# Reshaping a nanobody against nascent polypeptide-associated complex protein

The target was the nascent polypeptide-associated complex protein from Aeropyrum pernix.

Target sequence: MLPVNPRDLEKMMRRLGIKVEQLSADEARIVLGSGETMVFRSPTVIVMRAKGQPPMVYLVGDYTVEKPREETAAEITEEDVALVAEQAGVSMEEARKALEESGGDIAEAILRLKGEE

Starting nanobody: QVQLVESGGGLVQPGGSLRLSCAASGFTSPISFDTWVRQAPGKGPEWIATIIPNGDAYYDDSTKGRFTISRDNAKNTLYLQMTSLKPEDTALYYCAKLELTVEDGGLYIEAYRGPGTQVTVSS

Folding the sequences together gives this model.
Amino acid sequence: MLPVNPRDLEKMMRRLGIKVEQLSADEARIVLGSGETMVFRSPTVIVMRAKGQPPMVYLVGDYTVEKPREETAAEITEEDVALVAEQAGVSMEEARKALEESGGDIAEAILRLKGEE
Amino acid sequence: QVQLVESGGGLVQPGGSLRLSCAASGFTSPISFDTWVRQAPGKGPEWIATIIPNGDAYYDDSTKGRFTISRDNAKNTLYLQMTSLKPEDTALYYCAKLELTVEDGGLYIEAYRGPGTQVTVSS
Repeated sequence: MLPVNPRDLEKMMRRLGIKVEQLSADEARIVLGSGETMVFRSPTVIVMRAKGQPPMVYLVGDYTVEKPREETAAEITEEDVALVAEQAGVSMEEARKALEESGGDIAEAILRLKGEE
Repeated sequence: QVQLVESGGGLVQPGGSLRLSCAASGFTSPISFDTWVRQAPGKGPEWIATIIPNGDAYYDDSTKGRFTISRDNAKNTLYLQMTSLKPEDTALYYCAKLELTVEDGGLYIEAYRGPGTQVTVSS
């Protein structure tokens, strides 16, 4: 096995328009389709570019996973719960549960509660 | 121990085809550029094709359309499928691997090549 002559490798990379760059980063975050976030602390970030292609980014390091905020809880207000409870004739707790199950849709939550009765 | 071993070269008639293989072992980095280079007698090294880490392939214009680079990651093997071979394609063909390694927050780049396999295109 023979090492590649560095000059020949440099010429090849230059002709391809390949550039490799290391960036300093304090943090990197990847928000996944699930809503979870991968959090990298002080990762090594490598950006690779090739002519005519989108850049490729490599993150090297350990990460933790943060869970998303509960979106349904954030969208449901006390006013919504009170409205459902009043219209369906149920407790605030029952109304909140129905709203959570209905993704915050007041009309659907009321219909579900009335149909159960 | 890192190793690159080419095979599949030989004598072929003009218009023929060959498939070169490059078996890689001992490489641990997931970030690599995998390349075929050739060198004809009396000429400098000539780049043929490279696969970058995401799997995209790039080709020199002289062989574009006739040669295809591919990689089997499960077998750690790089291939060069050559078709419509011409006497001008006669050369010693090498695979080369450029690896990026991160150690202690620093980026290190190492490059290796195999001993090569001879391709001779002649009547």

All structures here were computer models, and every effect on binding was predicted from them rather than measured.

## Step 1: P53S and Y58F

The first step replaced the binder's Pro53 with serine and Tyr58 with phenylalanine, both in CDR2 (numbering is sequential along each chain). The starting design could not be placed reliably on the target, so their contacts were unknown.

The pair was predicted to be harmless, but brought no gain. The binding mode stayed uncertain, and the start remained the baseline, the design to beat.

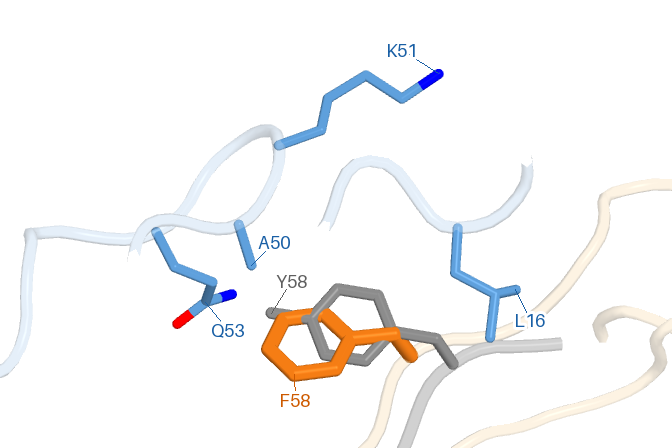
Y58F near target Leu16, Ala50, Lys51 and Gln53, with the old side chain in gray, the new one in orange and target residues in blue. The close-ups each come from a single predicted structure, whose polar contacts are dashed; the text follows the consensus of the predictions, so the two can differ.

## Step 2: N54L

This mutation exchanged the polar Asn54 of CDR2, whose partners were also unknown, for a hydrophobic leucine of similar size.

The variant scored level with the baseline and was set aside. Its model was too uncertain to say why.

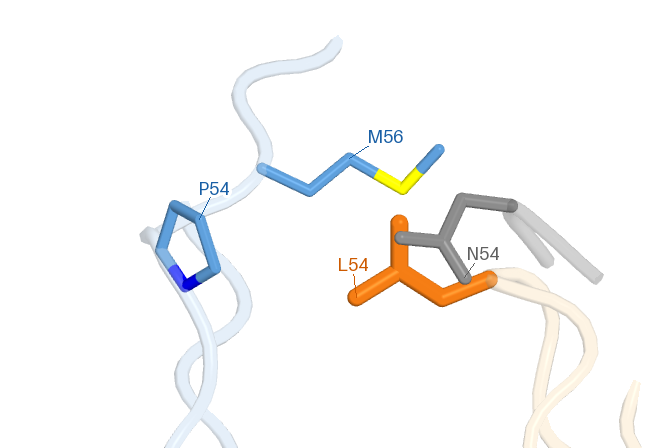
N54L beside target Pro54 and Met56.

## Step 3: P53S

Serine replaced the binder's Pro53 again, this time alone, with the proline's contacts still unresolved.

The predicted effect was negative, and proline stayed. No dependable contacts were available to explain this. Proline's ring may have helped hold CDR2 in shape, although the same mutation had shown no net cost alongside Y58F.

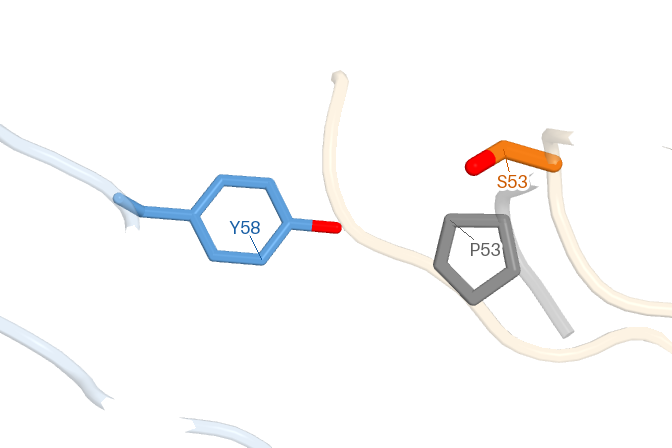
P53S near target Tyr58, with the old binder overlaid on the new pose.

## Step 4: I31M and G105R

Ile31 in CDR1 became a more flexible methionine, and Gly105 in CDR3 became a large, positively charged arginine. Neither original residue had an identifiable partner.

Together they made no appreciable difference to the prediction. The binder still lacked a settled position, and both were dropped.

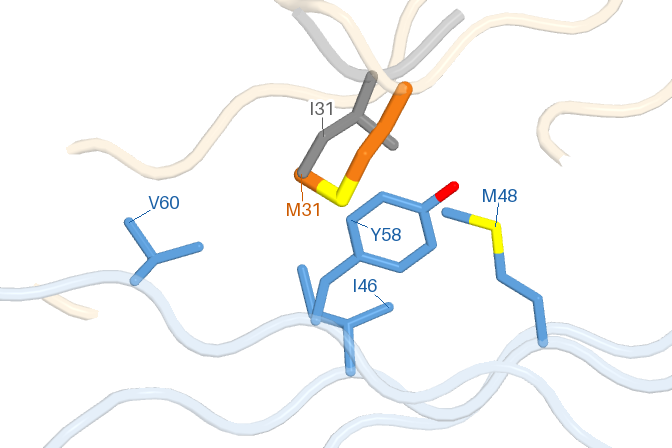
I31M among target Ile46, Met48, Tyr58 and Val60.

## Step 5: F33M and T50M

Methionine replaced both Phe33 in CDR1 and Thr50 in CDR2. What either had touched could not be read from the starting model.

This design scored slightly above the baseline and took its place. An interface could now be made out: binder Met33 lay against target Met13 and Met48, and binder Met50 against target Leu16 and Ile18. Flexible, nonpolar side chains plausibly suited this greasy surface, where a target helix met the strands. Since the mutations came together, neither could be credited alone.

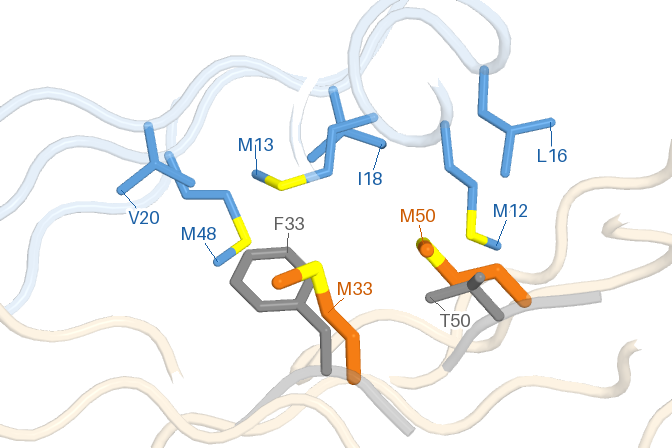
F33M and T50M facing target Met12, Met13, Leu16, Ile18, Val20 and Met48.

## Step 6: I52L

Ile52 in CDR2, which rested on target Met56, was changed to its isomer leucine.

The predicted effect was neutral, so the baseline kept isoleucine. Leucine held the same contact, as might be expected of so similar a side chain. Elsewhere, gains such as binder Met33 reaching target Ile18 came with binder Pro53 leaving target Met48.

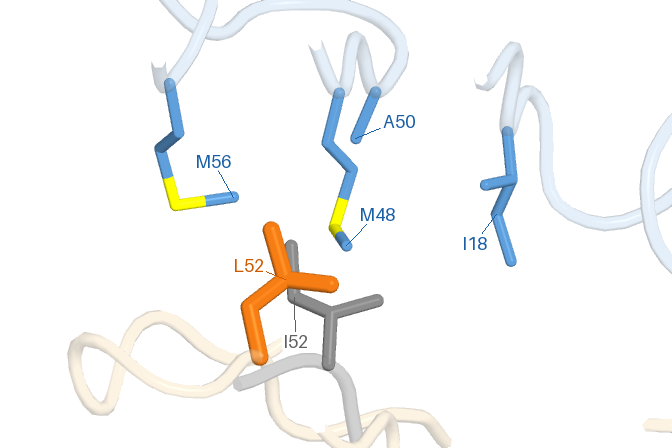
I52L with target Ile18, Met48, Ala50 and Met56.

## Step 7: G106R

Arginine was put in place of Gly106, a CDR3 residue that only grazed target Gln22.

The mutation was predicted to be slightly helpful and was carried forward. Arg106 made no more than glancing contact with Gln22 either, so its own contacts did not explain the gain. A backbone hydrogen bond appeared between binder Arg113 and target Leu2, suggesting a possible indirect effect on how the binder sat.

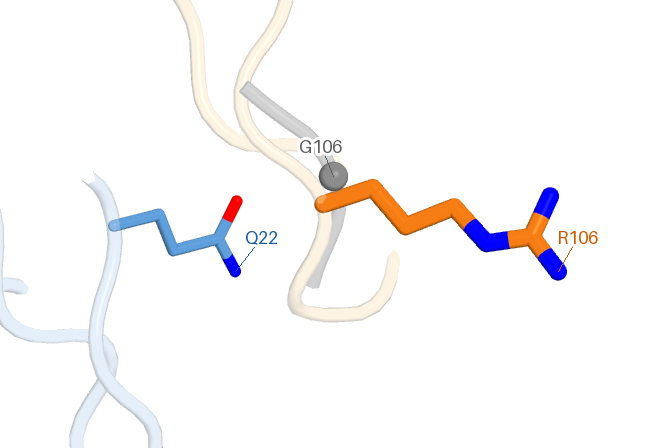
G106R next to target Gln22.

## Step 8: Y58F

The binder's Tyr58 lost its hydroxyl group to become phenylalanine. The tyrosine had lightly brushed target Leu16, Ala50, Lys51 and Gln53.

Scoring about even with the baseline, this variant was not kept. The ring sat more closely against target Ala50 and Gln53, while hydrophobic contacts elsewhere were both made and broken. The changes may simply have balanced out.

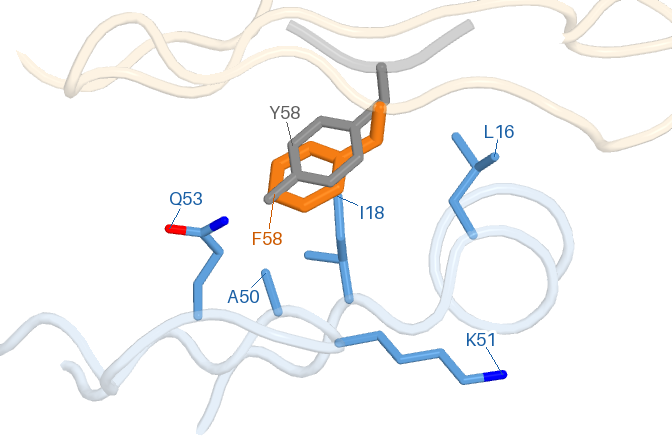
Y58F with target Leu16, Ile18, Ala50, Lys51 and Gln53.

## Step 9: D56T

Asp56 in CDR2, just within reach of target Gln53, became threonine, which is polar but uncharged.

The predicted effect was positive, making this the new baseline. Thr56 both leaned on target Gln53 and hydrogen-bonded to it. Binder Asn54 also gained a hydrogen bond to Gln53, and binder Tyr58 one to the backbone of target Lys51, though the backbone bond between binder Ala111 and target Val4 was lost. Threonine's combination of hydroxyl and methyl groups probably fitted this target loop better than a carboxylate, which is costly to shield from water.

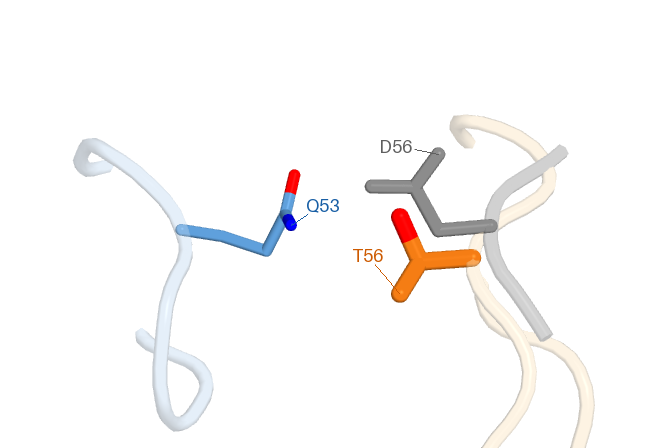
D56T beside target Gln53.

## Step 10: M33V

Binder Met33, which spanned target Met13 and Met48, was shortened to valine.

This was predicted to be harmless, though with no advantage, and methionine stayed. Val33 kept Met48 but no longer reached Met13. New contacts, including those of binder Val2 and Phe27 with target Met1, may have compensated.

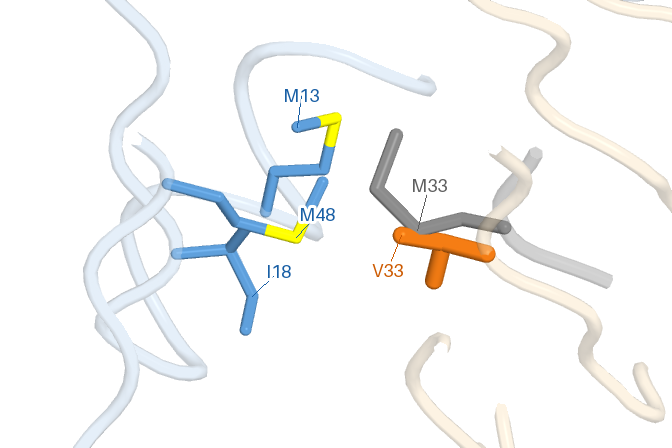
M33V with target Met13, Ile18 and Met48.

## Step 11: P53Y

Tyrosine was substituted for binder Pro53, which had been nestled against target Met48 and Tyr58.

The variant scored below the baseline and was discarded. Tyr53 touched target Met48 and Met56 and hydrogen-bonded to the backbone of target Pro54, but left target Tyr58. Among other shifts, binder Trp47 lost target Met12 and binder Asn54 lost target Met56. With both small serine and large tyrosine unfavorable as single mutations, proline's constraint on the loop seemed a likelier explanation than size.

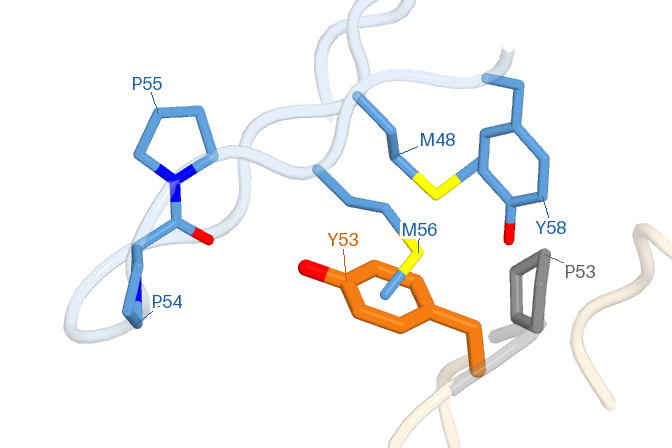
P53Y among target Met48, Pro54, Pro55, Met56 and Tyr58.

## Step 12: L100F

Leu100 in CDR3, in contact with target Val20, was enlarged to phenylalanine.

The prediction hardly moved, and the baseline stood. Phe100 retained Val20 and added target Met48, while the changes elsewhere included binder Trp47 slipping off target Leu16. The site apparently had room for a ring without rewarding it in this background.

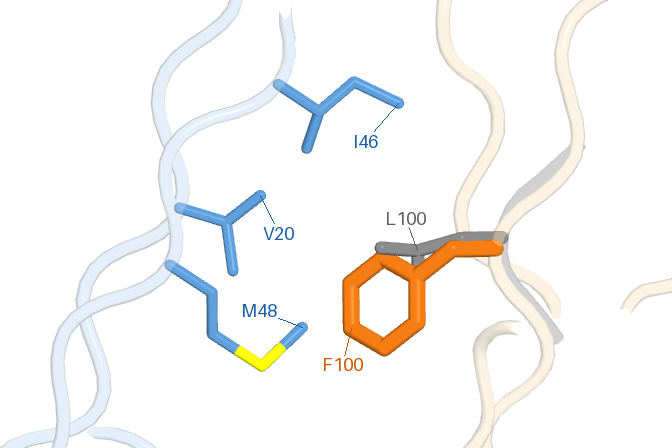
L100F near target Val20, Ile46 and Met48.

## Step 13: N54S

Binder Asn54 was trimmed to serine. The asparagine had hydrogen-bonded to target Gln53 and rested against target Met56.

The mutation was predicted to be harmful and was not adopted. Ser54 kept the Met56 contact but lost the hydrogen bond, probably because it was too short. Leucine may have been tolerated in step 2 because that earlier baseline had no well-defined bond to lose.

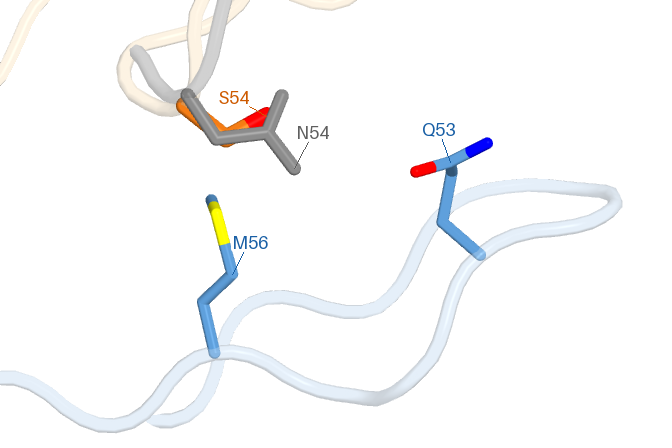
N54S with target Gln53 and Met56.

## Step 14: I52L, Y58F, L100F and I109S

This step combined three earlier mutations with I109S in CDR3. In the baseline, binder Ile52 touched target Met56, and binder Leu100 touched target Val20. Binder Tyr58 lay against target Leu16 and Lys51, hydrogen-bonding to the latter's backbone, while binder Ile109 had no consistent partner.

The combination scored above the baseline and replaced it. Leu52 now reached target Ile18 and Met48 as well as Met56, Phe58 settled on target Leu16 and Ile18, and Phe100 covered target Met13 and Val20. Ser109 formed a hydrogen bond with target Glu10. In CDR1, Pro30 gained contact with target Tyr58 and Ile31 with target Ile46.

Broader hydrophobic coverage and the new polar contact probably outweighed the losses, which included the hydrogen bonds from binder Tyr58 and Asn54. I52L, Y58F and L100F had each been neutral alone, so they may have worked together, or I109S may have made the difference. No variant separated these possibilities.

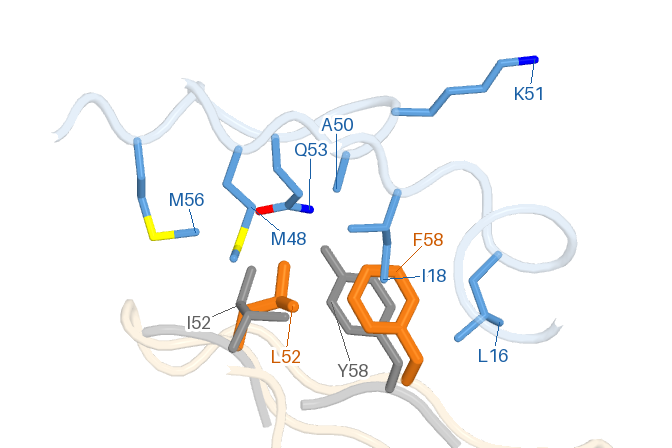
Y58F and I52L facing target Leu16, Ile18, Met48, Ala50, Lys51, Gln53 and Met56.

## The resulting design

The best design came from step 14 and carried F33M, T50M, I52L, D56T, Y58F, L100F, G106R and I109S. It scored far above the start, although its interface was predicted with only moderate confidence.

Final nanobody: QVQLVESGGGLVQPGGSLRLSCAASGFTSPISMDTWVRQAPGKGPEWIAMILPNGTAFYDDSTKGRFTISRDNAKNTLYLQMTSLKPEDTALYYCAKLEFTVEDGRLYSEAYRGPGTQVTVSS

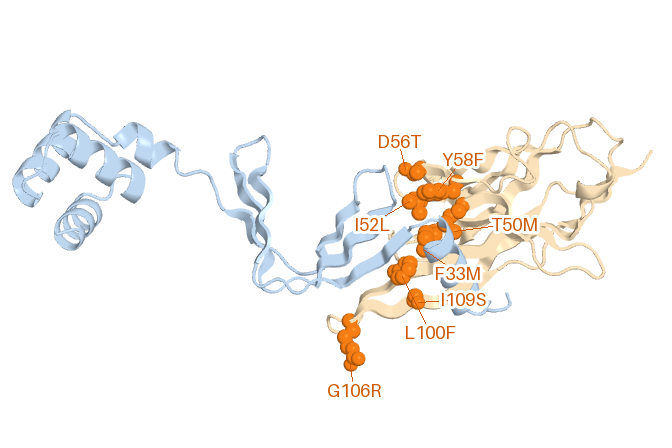
The whole final complex, with the target in pale blue, the binder in pale orange and side chains that differ from the start as orange spheres.

## What this target wants from a binder

The predictions favored broad nonpolar coverage of the target's helical Met12, Met13 and Leu16 and its strand residues Ile18, Val20, Met48 and Met56. The binder supplied it through Met33, Trp47, Met50, Leu52, Phe58 and Phe100, with Pro30, Ile31 and Val102 extending it across the strands. Single conservative swaps at binder positions 33, 52, 58 and 100 changed little, and the gains involving this patch came from combined mutations.

Around that patch, the favored designs used small, uncharged hydrogen-bonding side chains: Thr56 rather than aspartate against target Gln53 and, less certainly, Ser109 against target Glu10. The final model also had hydrogen bonds from the binder's backbone, linking Gly105 and Leu107 to target Gln22, Ala111 to target Val4, and Arg113 to target Leu2. Arginine at binder position 106 was slightly preferred to glycine, for no clear reason.

The changes to avoid lay in CDR2. The predictions favored keeping Pro53 over serine or tyrosine, even when tyrosine added a hydrogen bond, and keeping Asn54 over serine where the asparagine could reach target Gln53.